Fitting a nanobody to a PEGA domain

The surface this nanobody covers is a patch of strands and loops on a PEGA domain-containing protein from unclassified Candidatus Rokubacteria. It is rich in aspartate and glutamate, with arginines, leucines and threonines scattered among them.

The target sequence is MAGYLRVVLRDAAGLDVPGGRILLDGDDHGATPDTIEATLGDHRLAVTCLDRTVEPESRHVYVVACRPENAPVKRFTAA

The starting nanobody is EVQLVESGGGVVQPGGSLRLSCVASRITLSPSVMAWYRQTPGNQRDWLATIMPRGTTYYADSVKGRFTVSRDNAKNTVYLQMNSLRPEDTALYYCRDIDRDYWGQGTLVTVSS

Computed backbone of the complex, before any changes:
Amino acid sequence: MAGYLRVVLRDAAGLDVPGGRILLDGDDHGATPDTIEATLGDHRLAVTCLDRTVEPESRHVYVVACRPENAPVKRFTAA
Amino acid sequence: EVQLVESGGGVVQPGGSLRLSCVASRITLSPSVMAWYRQTPGNQRDWLATIMPRGTTYYADSVKGRFTVSRDNAKNTVYLQMNSLRPEDTALYYCRDIDRDYWGQGTLVTVSS
């Protein structure tokens, strides 16, 4: 069974910020926004963005099985 | 013409240690997310370690406890300390600036039995 996470990067006004990269447990999983596959259980999720401070630096997420369309949304903010 | 230049590769015996360096030229003042990868012939590059701008580190299970990534932002340099080397660590080692998607040309590490 697979789990999924929807990862988004927004500014303080709620607008999408280009150039975000998704890190799952430190490994590059591509650009925001995206729905990524993750194994079940504990993970550390982060988003990076050149020349921007991203908050939070990372999130602990506990992944449960779901379909990709039901992936929980994990929002990061670029300052 | 941003360049990442790896150095410090060489030949070591099993159980030995090496420290790799990755020096960035023409990078802006903002530190980026930096990572190390390795590649053996006929295979894709394997992720090894990542260091965040603020110093948080992550490691692949295959190298946890043996490899340590660190950075010196004043020198635009990232290091990979490799201890307890094994023959299967023989590979071409690359650094990558994840935020800018730049790769170095690699430095060869050979662990001879």

Residues are numbered sequentially along each chain, without an antibody numbering scheme. Every structure and every change in binding here is computed, not measured. Each variant is built on, and compared with, the best design so far, which we call the template.

What does D99S do in the binder's CDR3 loop? It is predicted to be helpful. Asp99 hydrogen bonds to the target's Thr48 and rests against Leu50, while serine keeps that bond and sits against Thr48 itself. Shedding a negative charge near an acidic surface may explain the gain, though contacts also shift in the other two binding loops. This variant becomes the template.

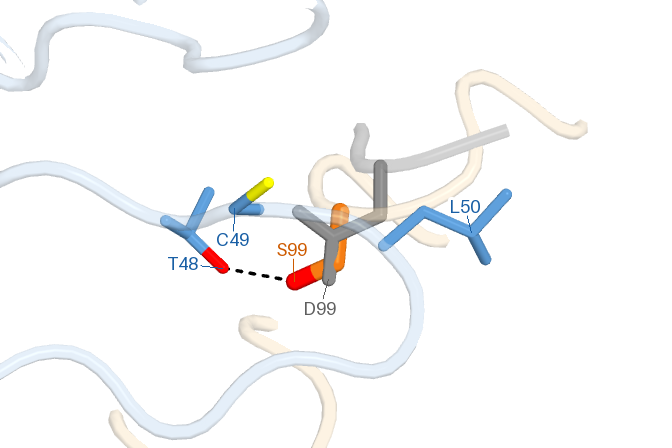
D99S beside target Thr48, Cys49 and Leu50, with the old side chain in gray, the new one in orange and target residues in blue. Throughout, dashed lines are the polar contacts of just the one model drawn; the text follows the consensus of the predictions, so the two can differ.

How do R96Y and R100W fare together in CDR3? The pair is predicted to be very harmful, and no reliable binding pose emerges. In the template, Arg96 forms a salt bridge with the target's Asp28, and Arg100 forms one with Asp51. Neutral aromatic rings can replace neither, but we cannot tell which loss matters more.

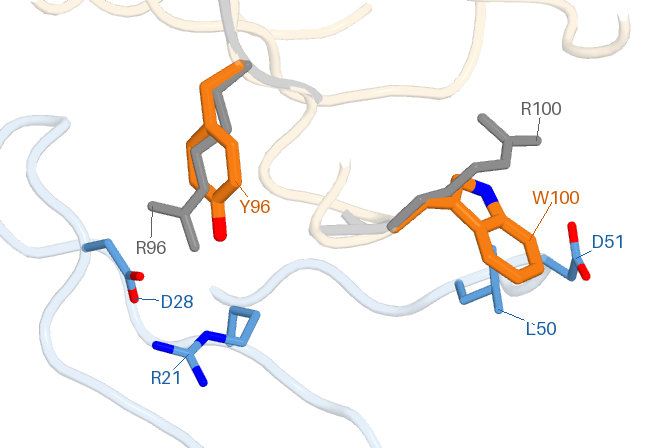
R96Y and R100W overlaid on the template, near target Arg21, Asp28, Leu50 and Asp51.

What about T50P with Y58S, both in CDR2? The prediction is that they do serious harm, leaving the binder's placement uncertain. Thr50 hydrogen bonds to the backbone of the target's Gly26, and Tyr58 lies across Asp25, Gly26 and Arg44. Proline has no hydroxyl and serine has no ring, so both holds on this loop are probably weakened.

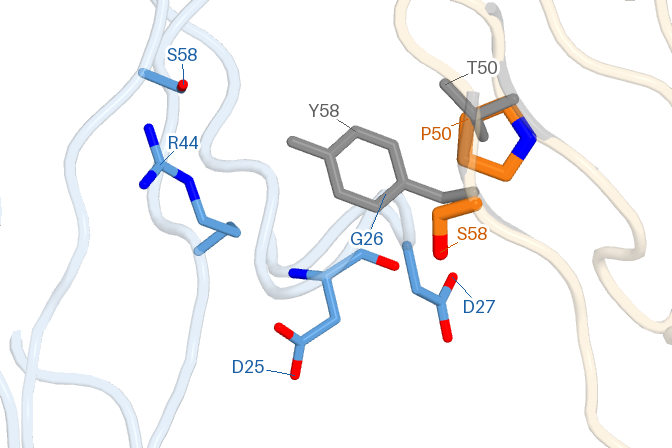
T50P and Y58S overlaid on the template, near target Asp25, Gly26 and Arg44.

What happens with R96E alone? This charge reversal in CDR3 is predicted to be highly harmful, with no dependable pose. Arg96 sits near the target's like-charged Arg21 as well as its partner Asp28, so an acid could in principle suit the spot. The result suggests that pairing with Asp28 matters more.

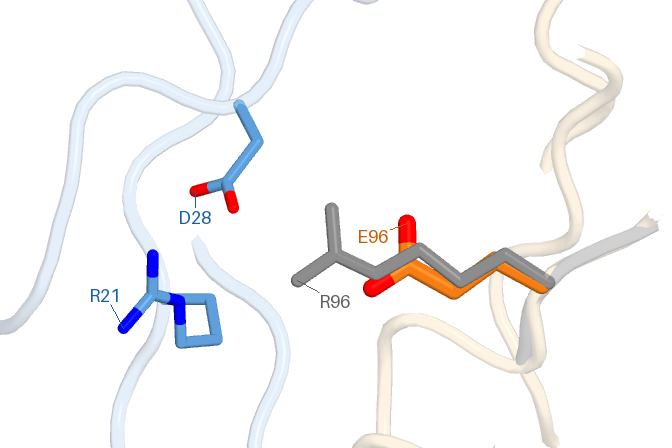
R96E overlaid on the template, near target Arg21 and Asp28.

How does CDR2 take P53R and Y58K? Together they are predicted to be very harmful. Pro53 only grazes the target's Glu57, and arginine merely brushes the stretch from Thr53 to Glu57. Lys58 touches the same residues as the tyrosine, but brings a positive charge to the target's Arg44 in place of a flat ring. Repulsion there, or losing proline's stiffness, could be responsible.

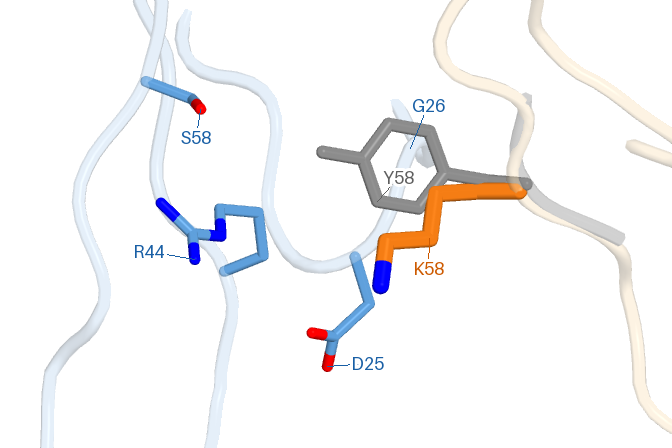
Y58K beside target Asp25, Gly26, Arg44 and Ser58.

What does T50Y do by itself? It is predicted to be severely harmful, and the complex has no trustworthy arrangement. The binder's Thr50 fits directly against the target's Gly26. Tyrosine also has a hydroxyl, but carries it at the far end of a large ring, probably out of position for the same backbone bond.

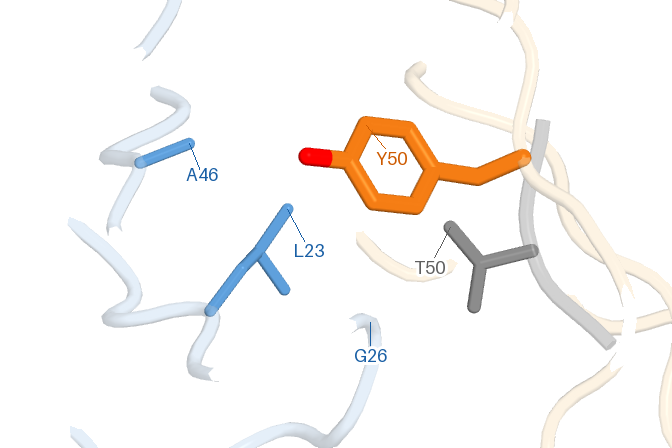
T50Y near target Leu23, Gly26 and Ala46.

And T50R combined with Y58F? This CDR2 variant is also expected to be very harmful, without a convincing pose. Phenylalanine preserves the ring that covers the target's Asp25, Gly26 and Arg44, whereas arginine is far longer than the threonine beside Gly26. That makes T50R the likelier cause, although the two are not separated here.

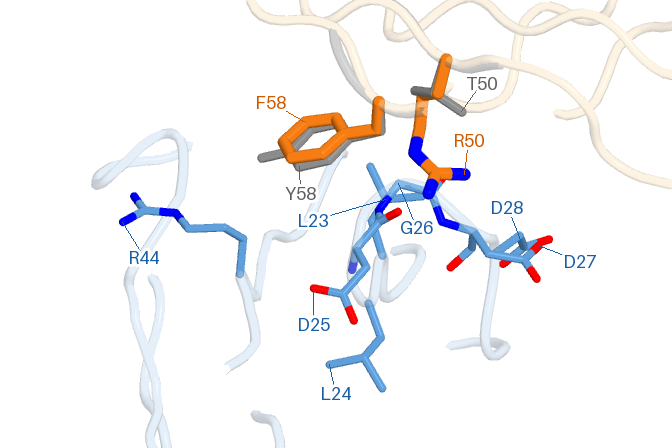
T50R and Y58F overlaid on the template, near target Asp25, Gly26, Asp27 and Arg44.

What comes of pairing T50H with R54T in CDR2? Great harm is predicted, and the binder cannot be placed with confidence. Histidine puts a ring where Thr50 meets the target's Gly26, while threonine cannot form the salt bridges that Arg54 makes with Glu55 and Glu57. Either could contribute.

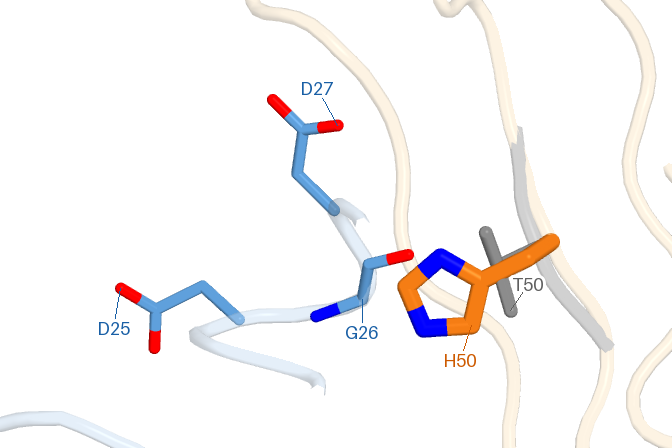
T50H overlaid on the template, near target Asp25, Gly26 and Asp27.

What is the effect of R54D on its own? It is predicted to be harmless, performing about as well as the template, which stays in place. The salt bridges to the target's Glu55 and Glu57 vanish, Asp54 ends up near the like-charged Glu57, and the binder's Arg100 loses its bridge to Asp51. These contacts do not explain the tolerance, a reminder that a modelled salt bridge may contribute little.

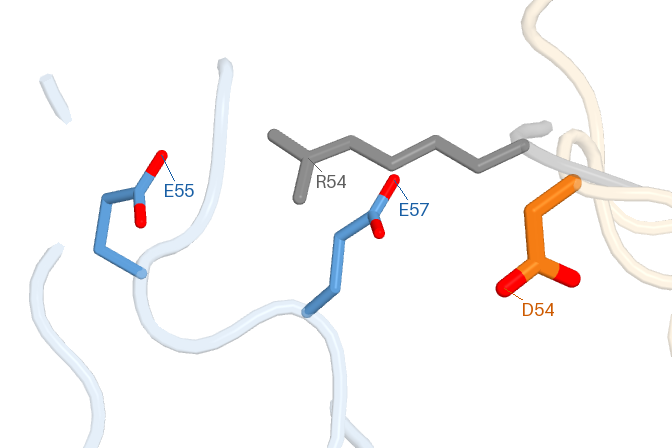
R54D beside target Glu55 and Glu57.

How do V33I in CDR1 and M52S in CDR2 work together? They are predicted to be strongly harmful. Ile33 touches the target's Leu23 and Thr48 just as valine does, but Ser52 gives up methionine's contacts with Leu23 and Glu57. The binder's Ser99 also loses its bond to Thr48. A gap at position 52 is a plausible cause, as is crowding from the larger isoleucine.

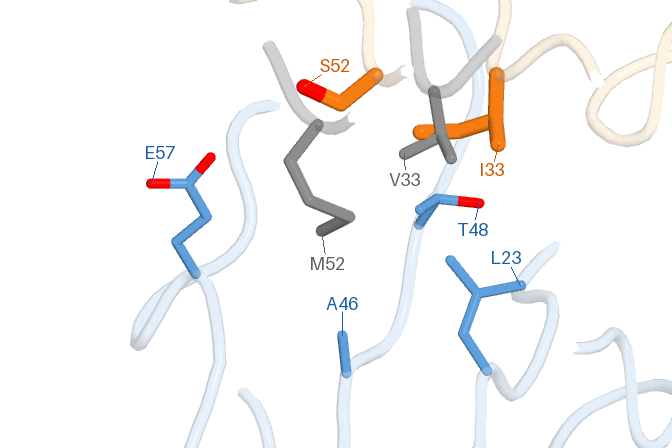
V33I and M52S near target Leu23, Thr48 and Glu57.

Where does S99I take the design? This CDR3 mutation is predicted to be harmful. Isoleucine spreads over the target's Thr48, Cys49 and Leu50 but cannot make serine's hydrogen bond to Thr48, and the neighboring Arg100 lets go of Asp51. A small polar group seems to suit this spot better than extra hydrophobic surface.

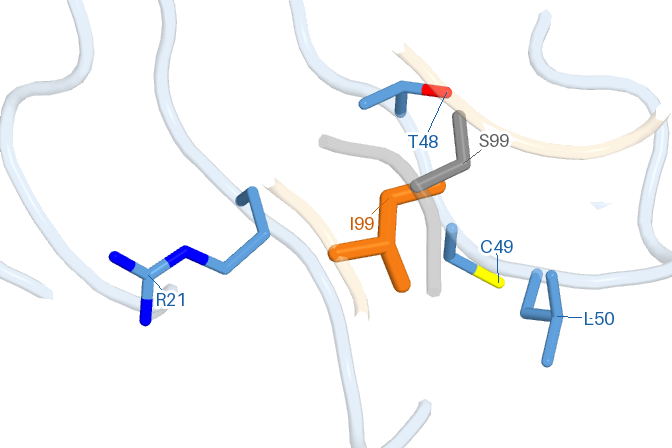
S99I beside target Thr48, Cys49 and Leu50.

What about T56E together with Y58F in CDR2? The pair is predicted to be very helpful. Thr56 hardly reaches the target's Glu57, whereas Glu56 forms a salt bridge with Arg44 and a hydrogen bond with Ser58. Phe58 keeps the tyrosine's contacts. Elsewhere, the binder's Pro53 settles against Glu57 and Ser99 gains a backbone-to-backbone bond with Leu50. The new charge pair is an appealing explanation, but neither mutation is tested alone. Both enter the template.

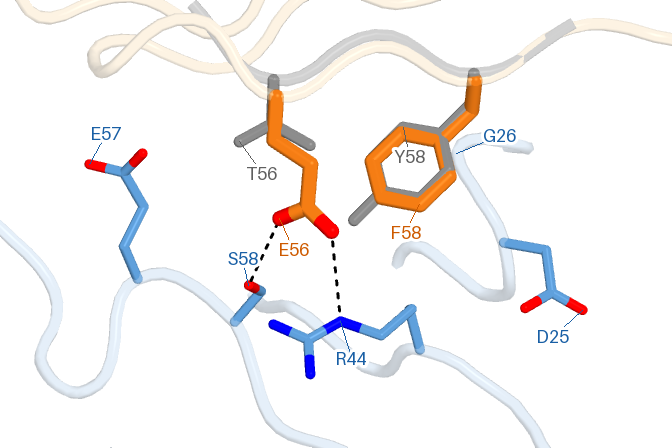
T56E and Y58F near target Asp25, Gly26, Arg44, Glu57 and Ser58.

What follows from T50D and P53L, also in CDR2? The forecast is that they are very harmful, and no credible pose is found. Aspartate is close to threonine in size, but it cannot normally donate a hydrogen bond and brings negative charge to the acidic residues around the target's Gly26. Replacing Pro53, which rests on Glu57, may also reshape the binder's loop.

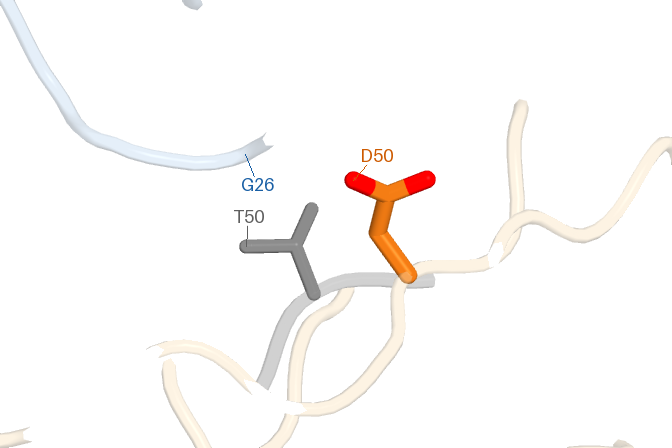
T50D beside target Gly26.

How do P31I in CDR1 and M52L in CDR2 compare with the template? They are predicted to be helpful. Pro31 makes no lasting contact, while Ile31 nestles against the target's Asp51, Arg52 and Thr53. Leu52 retains methionine's contact with Glu57 but not with Leu23. The added CDR1 surface may drive the gain, though the mutations arrive together, and both are carried forward.

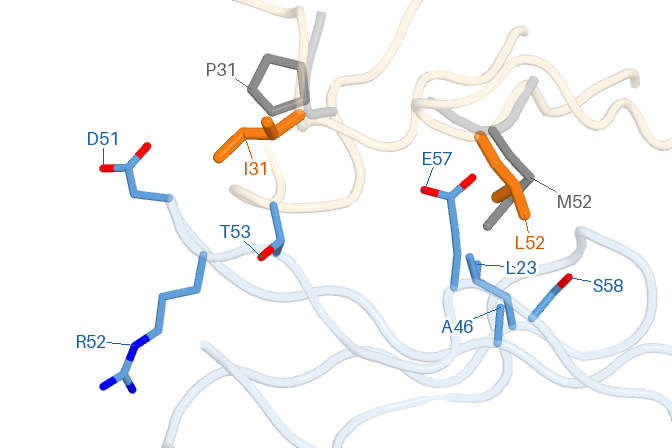
P31I and M52L near target Leu23, Asp51, Arg52, Thr53 and Glu57.

What do I31M in CDR1 and E56L in CDR2 do? This combination is predicted to be harmful. Of the three target residues that isoleucine touches, Met31 keeps only Arg52. Leu56 still leans on Arg44, but has neither the salt bridge to it nor the hydrogen bond to Ser58. Both sites lose contacts, so the cost may be shared.

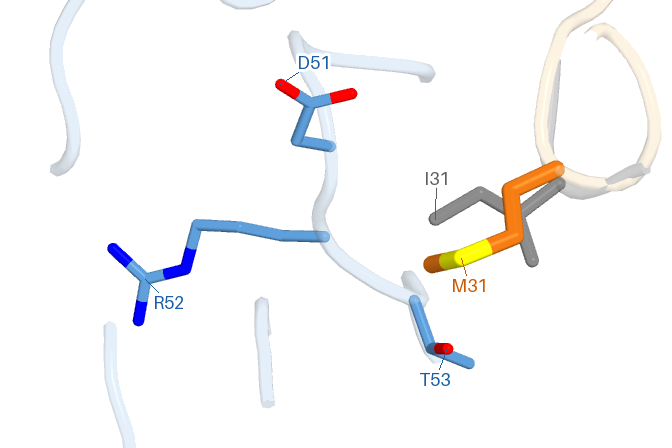
I31M beside target Asp51, Arg52 and Thr53.

How does CDR3 respond to S99W and R100I? The predicted effect is very harmful. Trp99 lies on the target's Cys49 and Leu50 without serine's hydrogen bonds, and Ile100 only skims Leu50, with no charge to offer Asp51. The binder's Ile31 loses its contacts too, suggesting that this whole side of the interface is displaced.

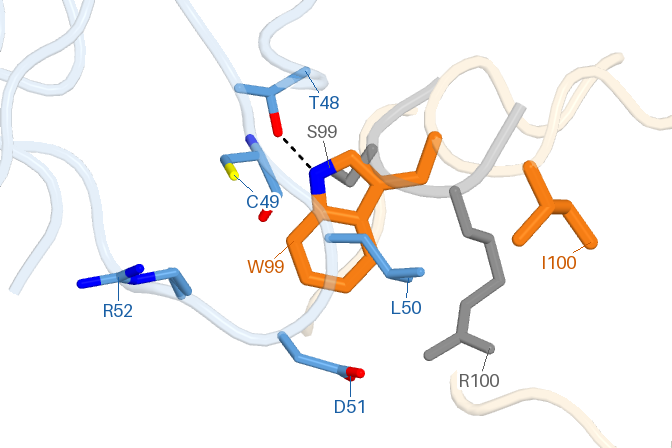
S99W and R100I near target Thr48, Cys49, Leu50 and Asp51.

What does R96D do in CDR3? It is predicted to be extremely harmful. The binder adopts a different pose, in which Asp96 has no stable contact with the target. As with glutamate, the likely problem is that an acid cannot take over arginine's salt bridge to the target's Asp28.

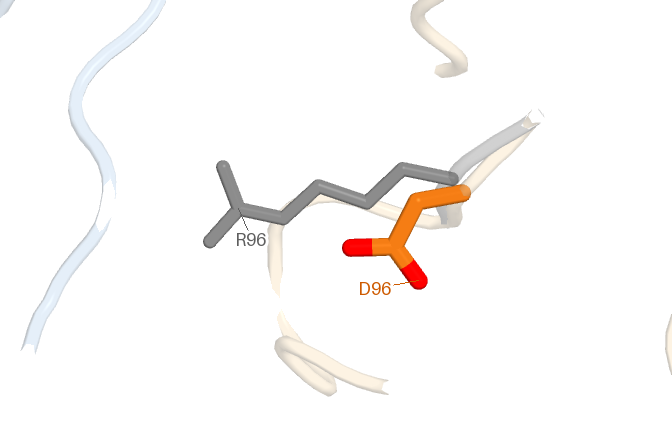
R96D with the template overlaid on the variant, and no target residue near enough to draw.

How does T50M fare in CDR2? Here the prediction is again very harmful. Methionine stays against the target's Gly26 and reaches Leu23, but the backbone hydrogen bond is gone, and the binder's framework residue Trp47 loses contact with Asp27. Even a flexible side chain seems unable to replace threonine's compact fit and hydroxyl.

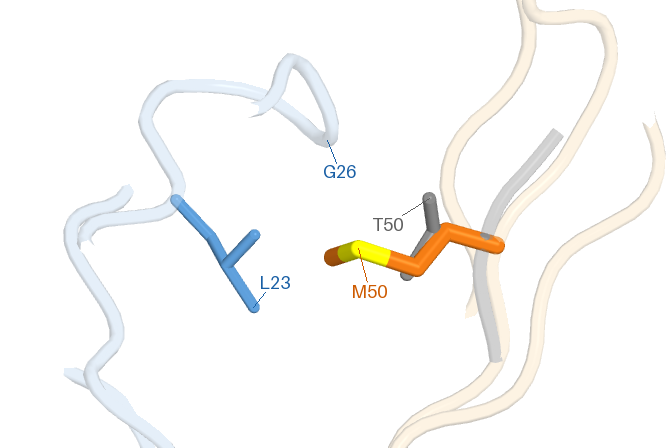
T50M beside target Leu23 and Gly26.

What happens when L52S in CDR2 accompanies R96N in CDR3? They are predicted to do major harm, and the binder shifts to another pose. Leu52's contact with the target's Glu57 gives way to a faint touch between Ser52 and Asn70, while Asn96 finds no steady partner in place of Asp28. Both positions have featured in earlier setbacks, and their effects cannot be separated here.

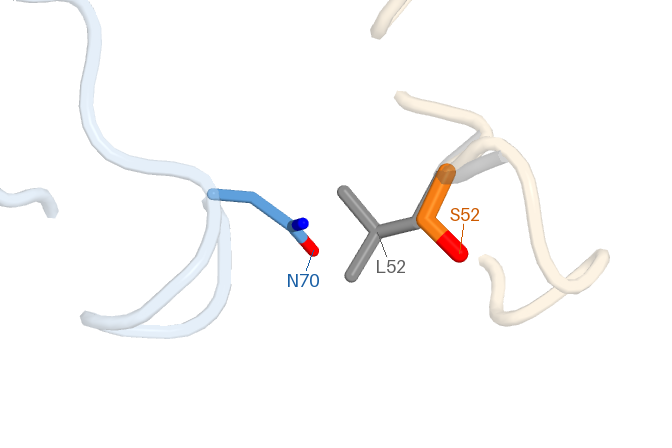
L52S near target Asn70, with the template overlaid on the variant.

The best design overall carries P31I, M52L, T56E, Y58F and D99S. It is predicted to bind far better than the starting nanobody, with a confidently modelled interface.

Its sequence is EVQLVESGGGVVQPGGSLRLSCVASRITLSISVMAWYRQTPGNQRDWLATILPRGETFYADSVKGRFTVSRDNAKNTVYLQMNSLRPEDTALYYCRDISRDYWGQGTLVTVSS

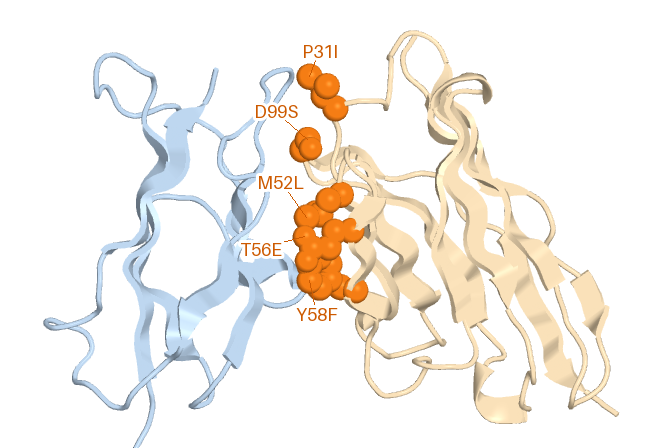
The final complex, with the target in pale blue, the binder in pale orange and the side chains that differ from the start as orange spheres.

So what does this target want? The predictions favor threonine at binder position 50, hydrogen bonded to the target's Gly26 backbone alongside the binder's Trp47, and arginine at 96, paired with the target's Asp28. Every variant that replaces either fares far worse. At 99 they favor a small, uncharged side chain that can hydrogen bond to the target's Thr48.

With less certainty, because the evidence comes from paired mutations, they favor glutamate at 56 and an aromatic ring at 58 beside the target's Arg44, isoleucine at 31 against the loop from Asp51 to Thr53, and a medium-sized hydrophobic residue at 52. The binder's Val33 and Ile98 cover the target's Leu23, and its Arg100 meets Leu50 and Asp51, but their individual worth is untested. Position 54 tolerates even a charge reversal. The changes to avoid, on these predictions, are extra bulk or a lost hydroxyl at 50, an acid at 96, and large hydrophobic side chains at 99.